The target was a putative cupredoxin-like copper-binding protein from Allobranchiibius.

Target sequence: MTFTPGTYTFDVKNGGSATHALKIVGPGVDKSTSDIAAGKSATLTVTLKAGTYDVNCPVANHKMLGMDVKIKVA

Starting nanobody, numbered sequentially rather than by an antibody scheme: QVQLQESGGGLVQPGGSLRLSCAASGRTSSNDSYSWFRQAPGKEREFVAVAYPGSFLSFYADSVQGRFTVSRDDAKNTVYLQMNSLKPEDTAVYYCAIDVYGPGGGEYTYWGQGTQVTVSA

Computed backbone of the complex, before any changes:
């Protein structure tokens, strides 16, 4: 996925039955939501610079189960 | 290779609803993530939503918070975008994309052709 540099607010929704969270790691950012209970939502505001960010769920082994995408910021 | 085909776009009045579909064919997996982007005339393509595998977790651009819902039917290799309370500023070509994770950490992104959504009185 490709973004432009800037400040972003993401609305994160847990539609499953397990606890989830959203974590963003990359140039100048290492930030996560709190744990999000099933059926709940949270927001995450980050300022993205040029580079690559990892956007994943840090709960348990969810990242390894495929809850991981990369964002390219140009 | 993966092919994506969006459908369900059209003309709708403000406050109305549309459901977009994105059918995937080719080498797909239930572990792939799907996303929606949109591009209005004269603007850069912007992020709308991501559906992680199994539709357990999703995240959205703030501009569509509470109005759009992404979902997926892995048995049909199809991802959906339910768009409610549509506004004129939602007018754009909507693209779906799939991120395919390969061995060795390689990530491949495939894009659909897009479907036009027009919100106008």
């Amino acid at each position: 996925m490709t973004f432009t540099p800037g400040t972003y607010t993401f609305d994160v929704k847990n539609g499953g039955s397990a606890t989830h969270a959203l974590k963003i790691v990359g140039p100048g950012v290492d930030k996560s939501t709190s744990d999000i209970a099933a059926g709940k939502s949270a927001t995450l505001t980050v300022t993205l610079k040029a580079g690559t960010y990892d956007v994943n769920c840090p709960v348990a082994n969810h990242k390894m189960l495929g809850m991981d995408v990369k964002i390219k910021v140009a | 290779q993966v092919q994506l085909q969006e459908s369900g776009g059209g003309l709708v009045q403000p406050g109305g609803s549309l459901r977009l579909s994105c059918a995937a064919s080719g080498r797909t997996s239930s572990n792939d993530s799907y996303s929606w982007f949109r591009q209005a005339p004269g603007k850069e393509r912007e992020f709308v939503a991501v559906a992680y595998p199994g539709s357990f977790l999703s995240f959205y651009a703030d501009s569509v918070q509470g109005r759009f819902t992404v979902s997926r039917d892995d048995a049909k290799n199809t991802v959906y975008l339910q768009m409610n309370s549509l506004k004129p500023e939602d007018t754009a070509v909507y693209y779906c994309a799939i991120d395919v994770y390969g061995p060795g950490g390689g990530e491949y992104t495939y894009w659909g052709q897009g479907t036009q959504v027009t919100v106008s009185a």

The structures and binding effects described here, however plausible, were all computed, and none was measured.

The first round tested L57T, and its predicted effect on binding, relative to the starting design, was a large reduction. Leu57, in the binder's CDR2 loop, had packed against target Val12, Asn14, His20 and Met67. The variant could not be placed on the target with confidence. Threonine is shorter, more polar and branched close to the backbone, so it probably filled this partly hydrophobic site poorly. The starting design remained the parent, the design on which further mutations were made.

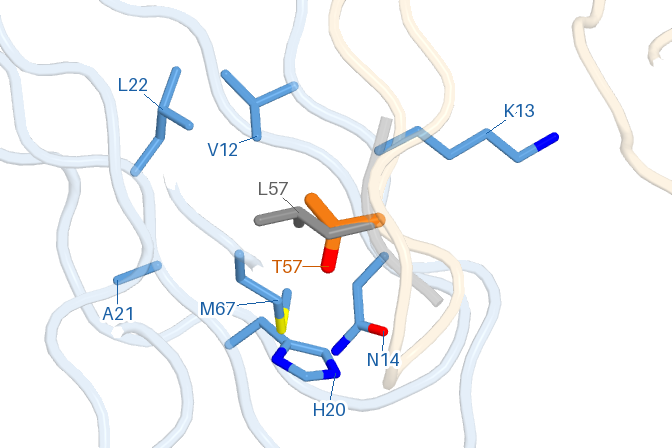
L57T laid onto the earlier design's pose near target Val12, Asn14, His20 and Met67, with the old side chain gray, the new one orange and target residues blue. Dashes in these pictures mark polar contacts in a single prediction; a bond that most other predictions lack is treated as absent in the text.

Following F56R, the target was expected to be bound far worse than by the parent. Binder Phe56, also in CDR2, had made backbone hydrogen bonds with target Gly15 and Gly16 while resting against Gly16 and His20. No reliable pose emerged with arginine. Its long, positively charged side chain may have suited this loop badly, and it was discarded.

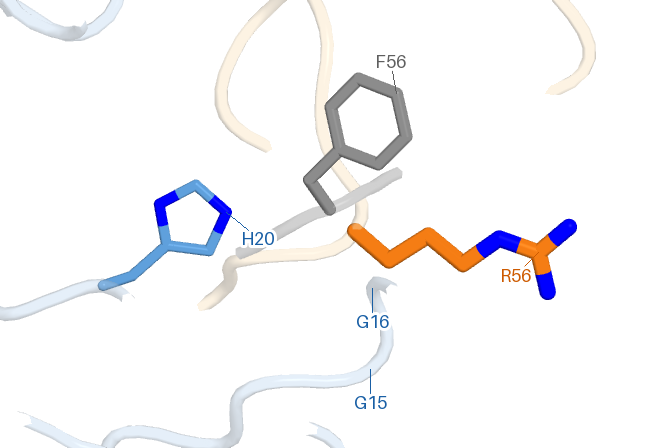
F56R beside target Gly15, Gly16 and His20.

According to the prediction, Y52F+S55D+F56Q made the binder far better at holding the target. In CDR2, Phe52 gave up the tyrosine's hydrogen bond to the backbone of target Val55 but packed against that residue, retaining Leu22, Met67, Asp68 and Val69. Binder Asp55, like the serine before it, only grazed target Gly15. Gln56 kept the backbone bonds and added a hydrogen bond to target His20, something a phenyl ring cannot offer. The credit could not be divided among the mutations, and all three entered the new parent.

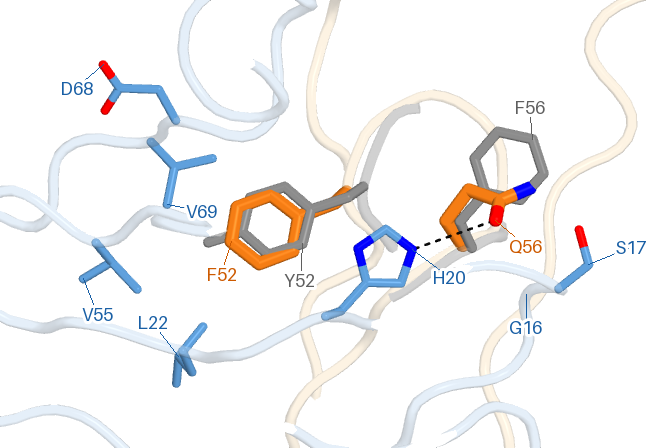
Y52F and F56Q with target Gly16, His20, Leu22, Val55 and Val69.

For L57I+Y101D+T109P, the model suggested greatly hindered recognition of the target. No dependable complex was obtained, and the parent stayed. In the binder's CDR3, Tyr101 had only brushed target Asp68, Val69 and Lys70, and Thr109 had only brushed Met1. Isoleucine shares threonine's branching, which may have fitted the Leu57 site poorly, but an aspartate repelled by Asp68 or a loop constrained by proline could also have been responsible.

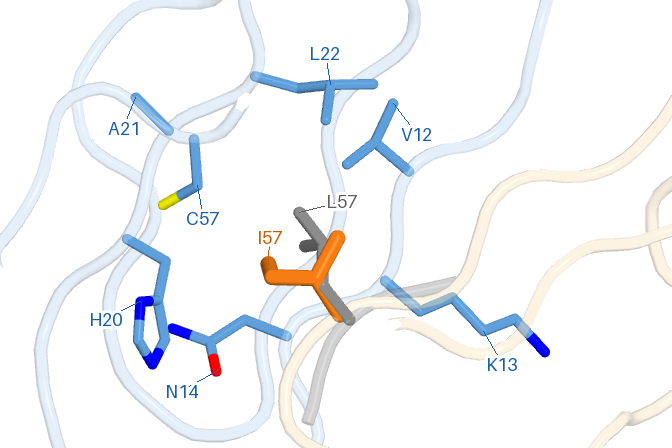
L57I with target Val12, Asn14, His20 and Leu22.

F52G+S58R+E107R was predicted to be highly unfavorable for binding. It stripped away the binder ring that lay against target Leu22, Val55 and Met67 through Val69, and replaced Ser58, whose backbone bonded to target Lys13. It also reversed the charge of CDR3 Glu107, which had rested on target Lys70. Lost packing and repulsion from the lysines were both plausible causes, but the pose was too uncertain to distinguish them. The variant was dropped.

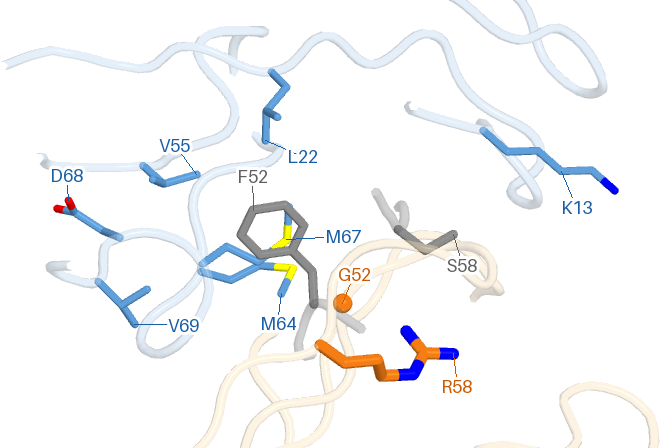
F52G and S58R with target Lys13, Leu22, Val55, Met67 and Val69.

What F52G+Y101L+T109Y did to predicted binding was to reduce it sharply. Again there was no trustworthy pose, and the parent was retained. Since binder Tyr101 and Thr109 had scarcely met the target, suspicion fell on the hydrophobic packing lost with Phe52, although F52G was never tested alone.

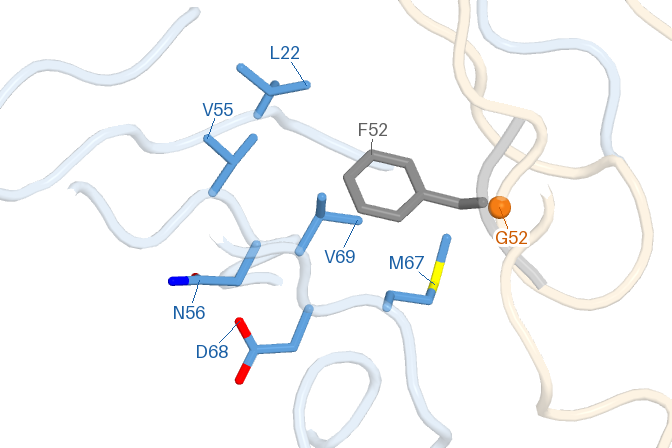
F52G with target Leu22, Val55, Met67 and Val69.

With Y101R, the target was predicted to be bound better than by the parent. Where the binder's tyrosine had skimmed target Asp68, Val69 and Lys70, arginine skimmed only Asp68, and binder Asp55 now packed on target His20. Such sparse contacts did not fully explain the gain, though attraction between arginine and the acidic Asp68 may have helped. Arg101 was carried forward.

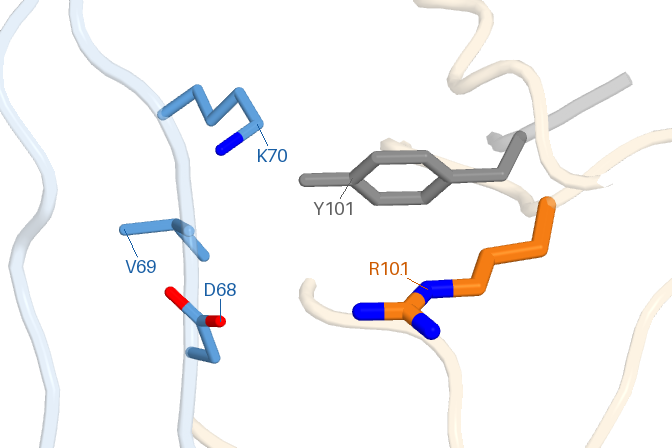
Y101R with target Asp68, Val69 and Lys70.

By the prediction, D55R left the binder far worse at holding the target. In the current parent, binder Asp55 packed on target Gly16 and His20 and hydrogen-bonded to Ser17, His20 and the backbones of Ser17 and Ala18. Arginine lost all of this and merely grazed Gly15. A short carboxylate can accept several hydrogen bonds from a loop, whereas arginine is a long donor, which probably explained the loss. Aspartate stayed.

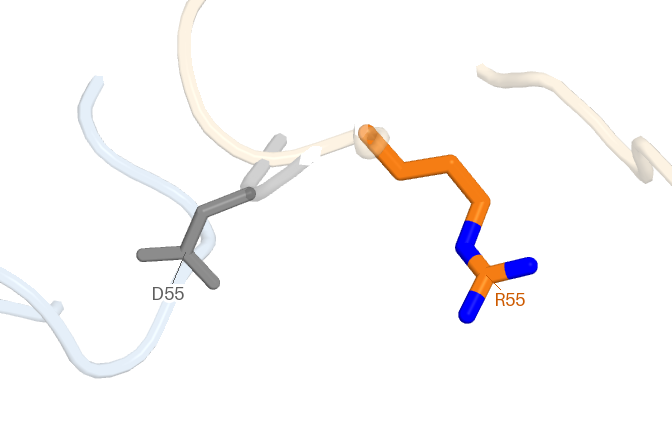
D55R with the old binder laid onto the new pose and no target residue close enough to be drawn.

For D55F, the model likewise pointed to much poorer recognition. The binder's new ring found a patch formed by target His20, His62, Leu65 and Met67, but the aspartate's hydrogen bonds vanished. Nonpolar packing apparently could not repay that loss, and the mutation was rejected.

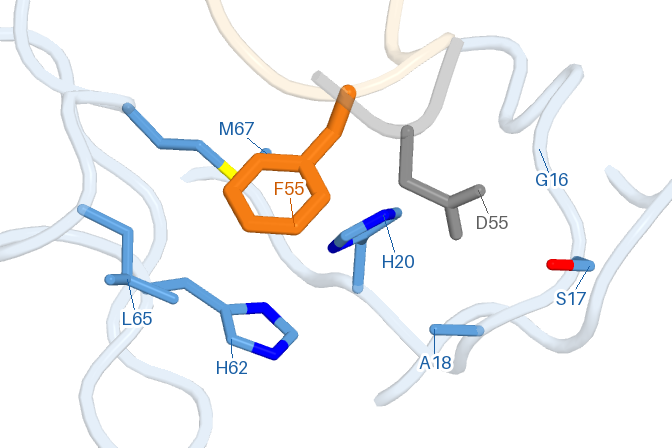
D55F with target Ser17, Ala18, His20, His62, Leu65 and Met67.

F52M+Q56Y+L57Y was computed to be strongly unfavorable for binding. Binder Met52 retained only target Val69 from the phenylalanine's contacts. Tyr56 kept a backbone bond to target Gly15 but no longer packed on it, and Tyr57 exchanged packing on target Cys57 for a hydrogen bond to its backbone. Packing was thinner overall, but no single mutation could be blamed, and none was kept.

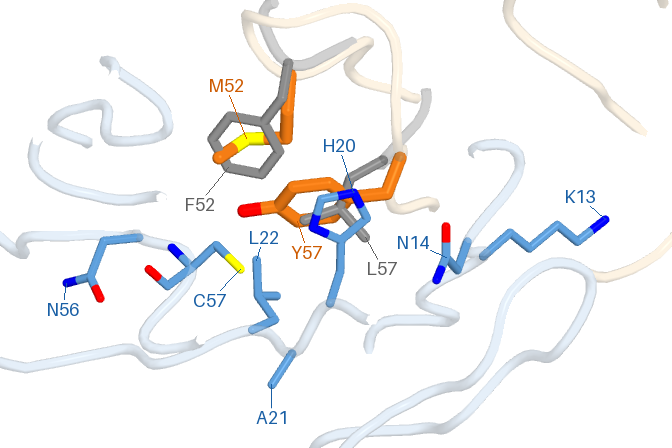
L57Y and F52M with target Asn14, His20, Leu22 and Cys57.

The predicted effect of G54F+D55I+Q56Y was a steep fall in binding. In CDR2, Gly54 had scarcely reached target Met67, whereas Phe54 packed on Gly66 and Met67, and Tyr56 lay against target Gly15, Gly16 and His20. Ile55, however, made no lasting contact, and binder Phe52 lost much of its packing. Removal of the aspartate's bonds was a likely contributor. The parent was unchanged.

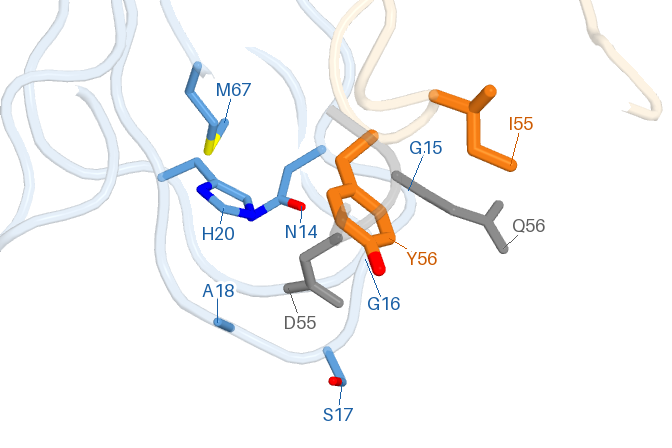
Q56Y and D55I with target Gly15, Gly16, Ser17, Ala18 and His20.

Following G54F alone, the target was expected to be bound better than by the parent. Where glycine had offered almost nothing, the binder's ring covered target His20, His62, Leu65 and Met67. This was the patch that Phe55 had found, now reached without sacrificing Asp55. Burying it probably accounted for the gain, even though binder Phe52 slipped off target Val55. A useful mutation had thus been masked by its companions in the previous round, and it now joined the parent.

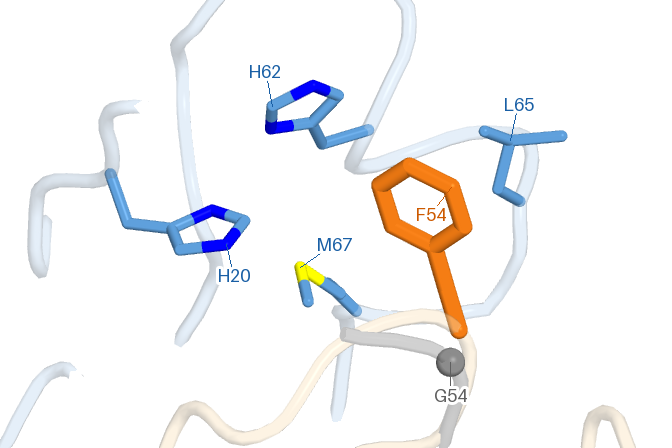
G54F with target His20, His62, Leu65 and Met67.

According to the model, F52I+D55Q+F59W made the binder much worse at holding the target. In CDR2, Trp59 kept the phenylalanine's contacts with target Phe10, Val12, Leu22 and Val55 and added Met1 and Val69. But Ile52 held only target Met67, Gln55 formed none of the aspartate's hydrogen bonds, and binder Phe54 lost both target histidines. These losses seemed to outweigh any benefit of the larger ring, and the set was discarded.

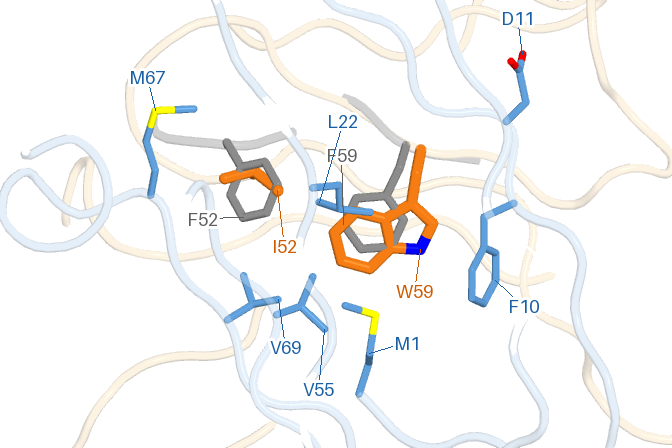
F59W and F52I with target Met1, Phe10, Leu22, Val55, Met67 and Val69.

The model suggested that F54N hindered recognition of the target. The binder's asparagine made a hydrogen bond to the backbone of target Leu65 but gave up the ring's packing on His20, His62, Leu65 and Met67. The patch appeared to reward broad nonpolar cover more than a polar bond, so Phe54 remained.

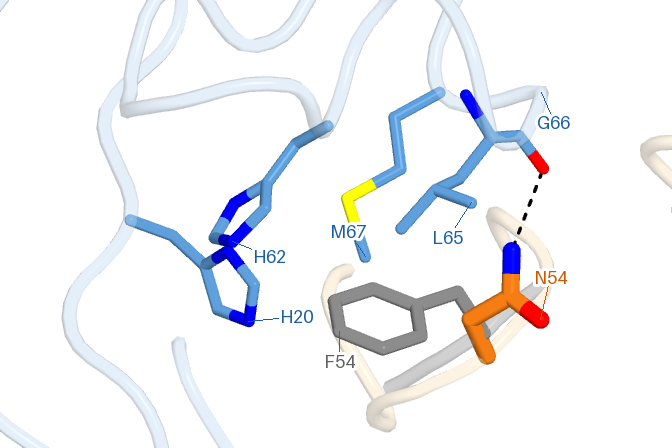
F54N with target His20, His62, Leu65, Gly66 and Met67.

D55M+R101T+E107K was predicted to be very unfavorable for binding. The pose shifted, and binder Met55 packed on target His20, Ala21, Leu22, Cys57 and Met67 without the former hydrogen bonds. Neither arginine nor threonine at binder position 101 held a stable contact. Glu107 had packed on target Val69 and Lys70 and bonded to the Lys70 backbone, whereas Lys107 disengaged, perhaps through charge repulsion. Either lost acid could have mattered, and the parent stood.

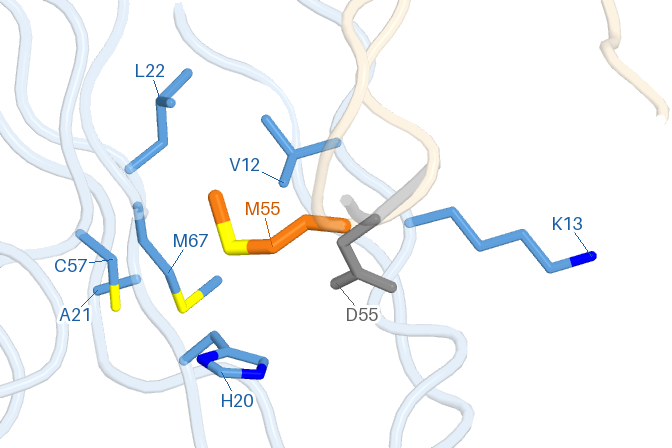
D55M, with the old binder laid onto the new pose, near target His20, Ala21, Leu22, Cys57 and Met67.

What F52L+R101K+G106D did to predicted binding was to improve it. Binder Leu52 packed only on target Val69, but Lys101, unlike the detached arginine, formed a salt bridge with target Asp68 and hydrogen bonds to the Gly66 and Asp68 backbones. CDR3 Asp106, like the glycine before it, made no persistent contact. Binder Ser33 and Ser35 in CDR1 also reached the target. The smaller leucine may have let the loops settle closer, although no mutation was isolated. All three passed into the parent.

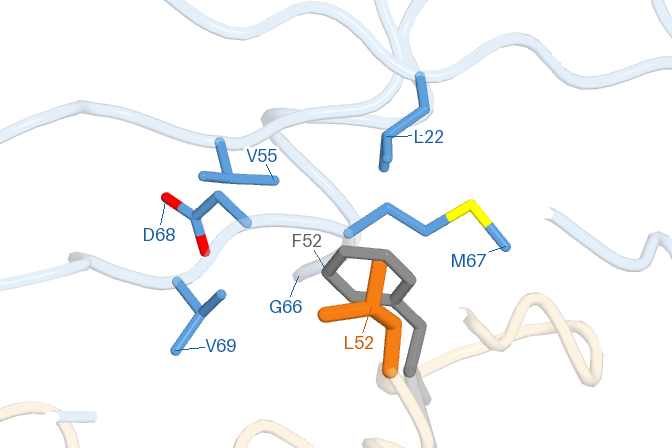
F52L with target Leu22, Val55, Met67, Asp68 and Val69.

After D55S, the target was expected to be bound far worse than by the parent. Restoring the binder's original serine left packing on target His20 and Met67 but removed the bonds to Ser17, Ala18 and His20, and binder Ser33 lost its hold too. Being small and polar was evidently not enough, which pointed to the carboxylate itself. Asp55 was retained.

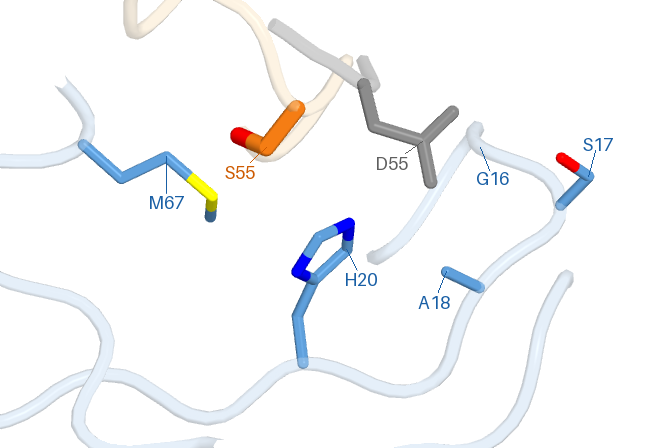
D55S with target Gly16, Ser17, Ala18, His20 and Met67.

In the prediction, F54G+Q56W+D99E made the binder far worse at holding the target. Binder Gly54 abandoned the patch that the ring had covered. Trp56 lost the backbone bond to target Gly15 and lay instead against His20, Val55, Asn56, Cys57, Met67 and Val69. In CDR3, Glu99 preserved the aspartate's hold on target Met1 but lost Val69. The tryptophan's extensive packing apparently did not compensate for these losses, and the variant was rejected.

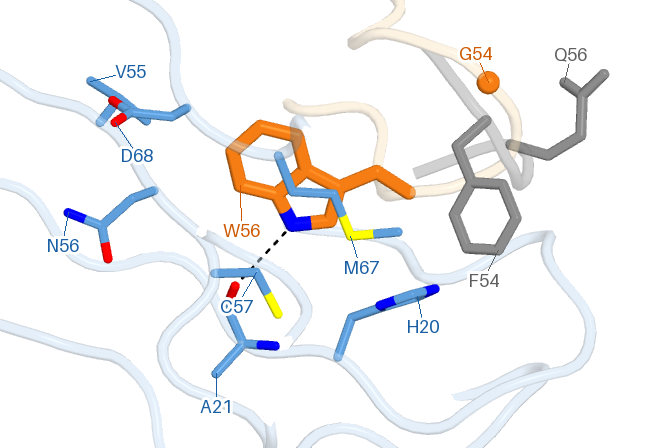
Q56W and F54G, with the old binder laid onto the new pose, near target His20, Val55, Cys57 and Met67.

The best design was therefore the parent established in round 16, carrying Y52L+G54F+S55D+F56Q+Y101K+G106D relative to the start. It had a confidently modelled interface and was predicted to bind far better than the starting nanobody.

Final sequence: QVQLQESGGGLVQPGGSLRLSCAASGRTSSNDSYSWFRQAPGKEREFVAVALPFDQLSFYADSVQGRFTVSRDDAKNTVYLQMNSLKPEDTAVYYCAIDVKGPGGDEYTYWGQGTQVTVSA

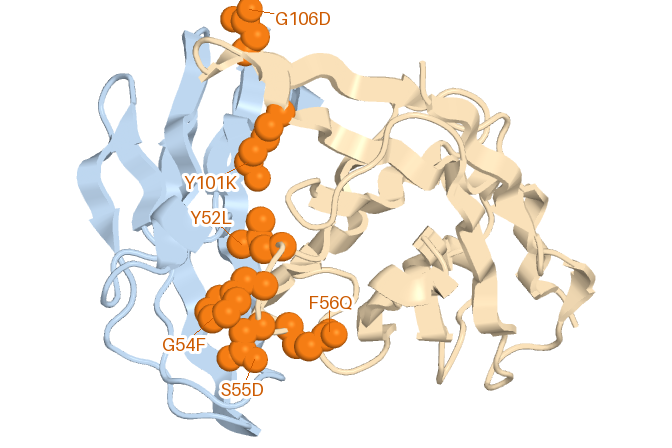
The whole final complex, with the target pale blue, the binder pale orange and the side chains that differ from the start shown as orange spheres.

For this target, the predictions favored an interface centered on the binder's CDR2. They called for aspartate at position 55 to bond with target Ser17, Ala18 and His20, and phenylalanine at 54 to cover target His20, His62, Leu65 and Met67. Leucine was preferred at 57, against target Asn14, His20 and Met67. With less certainty, they favored glutamine at 56 and a hydrophobic leucine or phenylalanine at 52, beside target Val69. In CDR3, a positive side chain at 101 suited target Asp68, with lysine forming the salt bridge, while Glu107 lay against target Lys70.

The final model also rested on contacts present from the start. Binder Phe37, Phe47 and Phe59 covered a hydrophobic surface including target Met1, Phe3 and Phe10, and the backbones of binder Ser58, Tyr60 and Asp62 paired with the target strand at Lys13, Asp11 and Thr9.

The predictions argued against every tested replacement of binder Asp55, and against asparagine at 54, arginine at 56 and threonine at 57. Glycine at 52, isoleucine or tyrosine at 57 and a positive charge at 107 were also suspect, though tested only in combinations. Extra packing was favored where it left the hydrogen bonds around target His20 intact.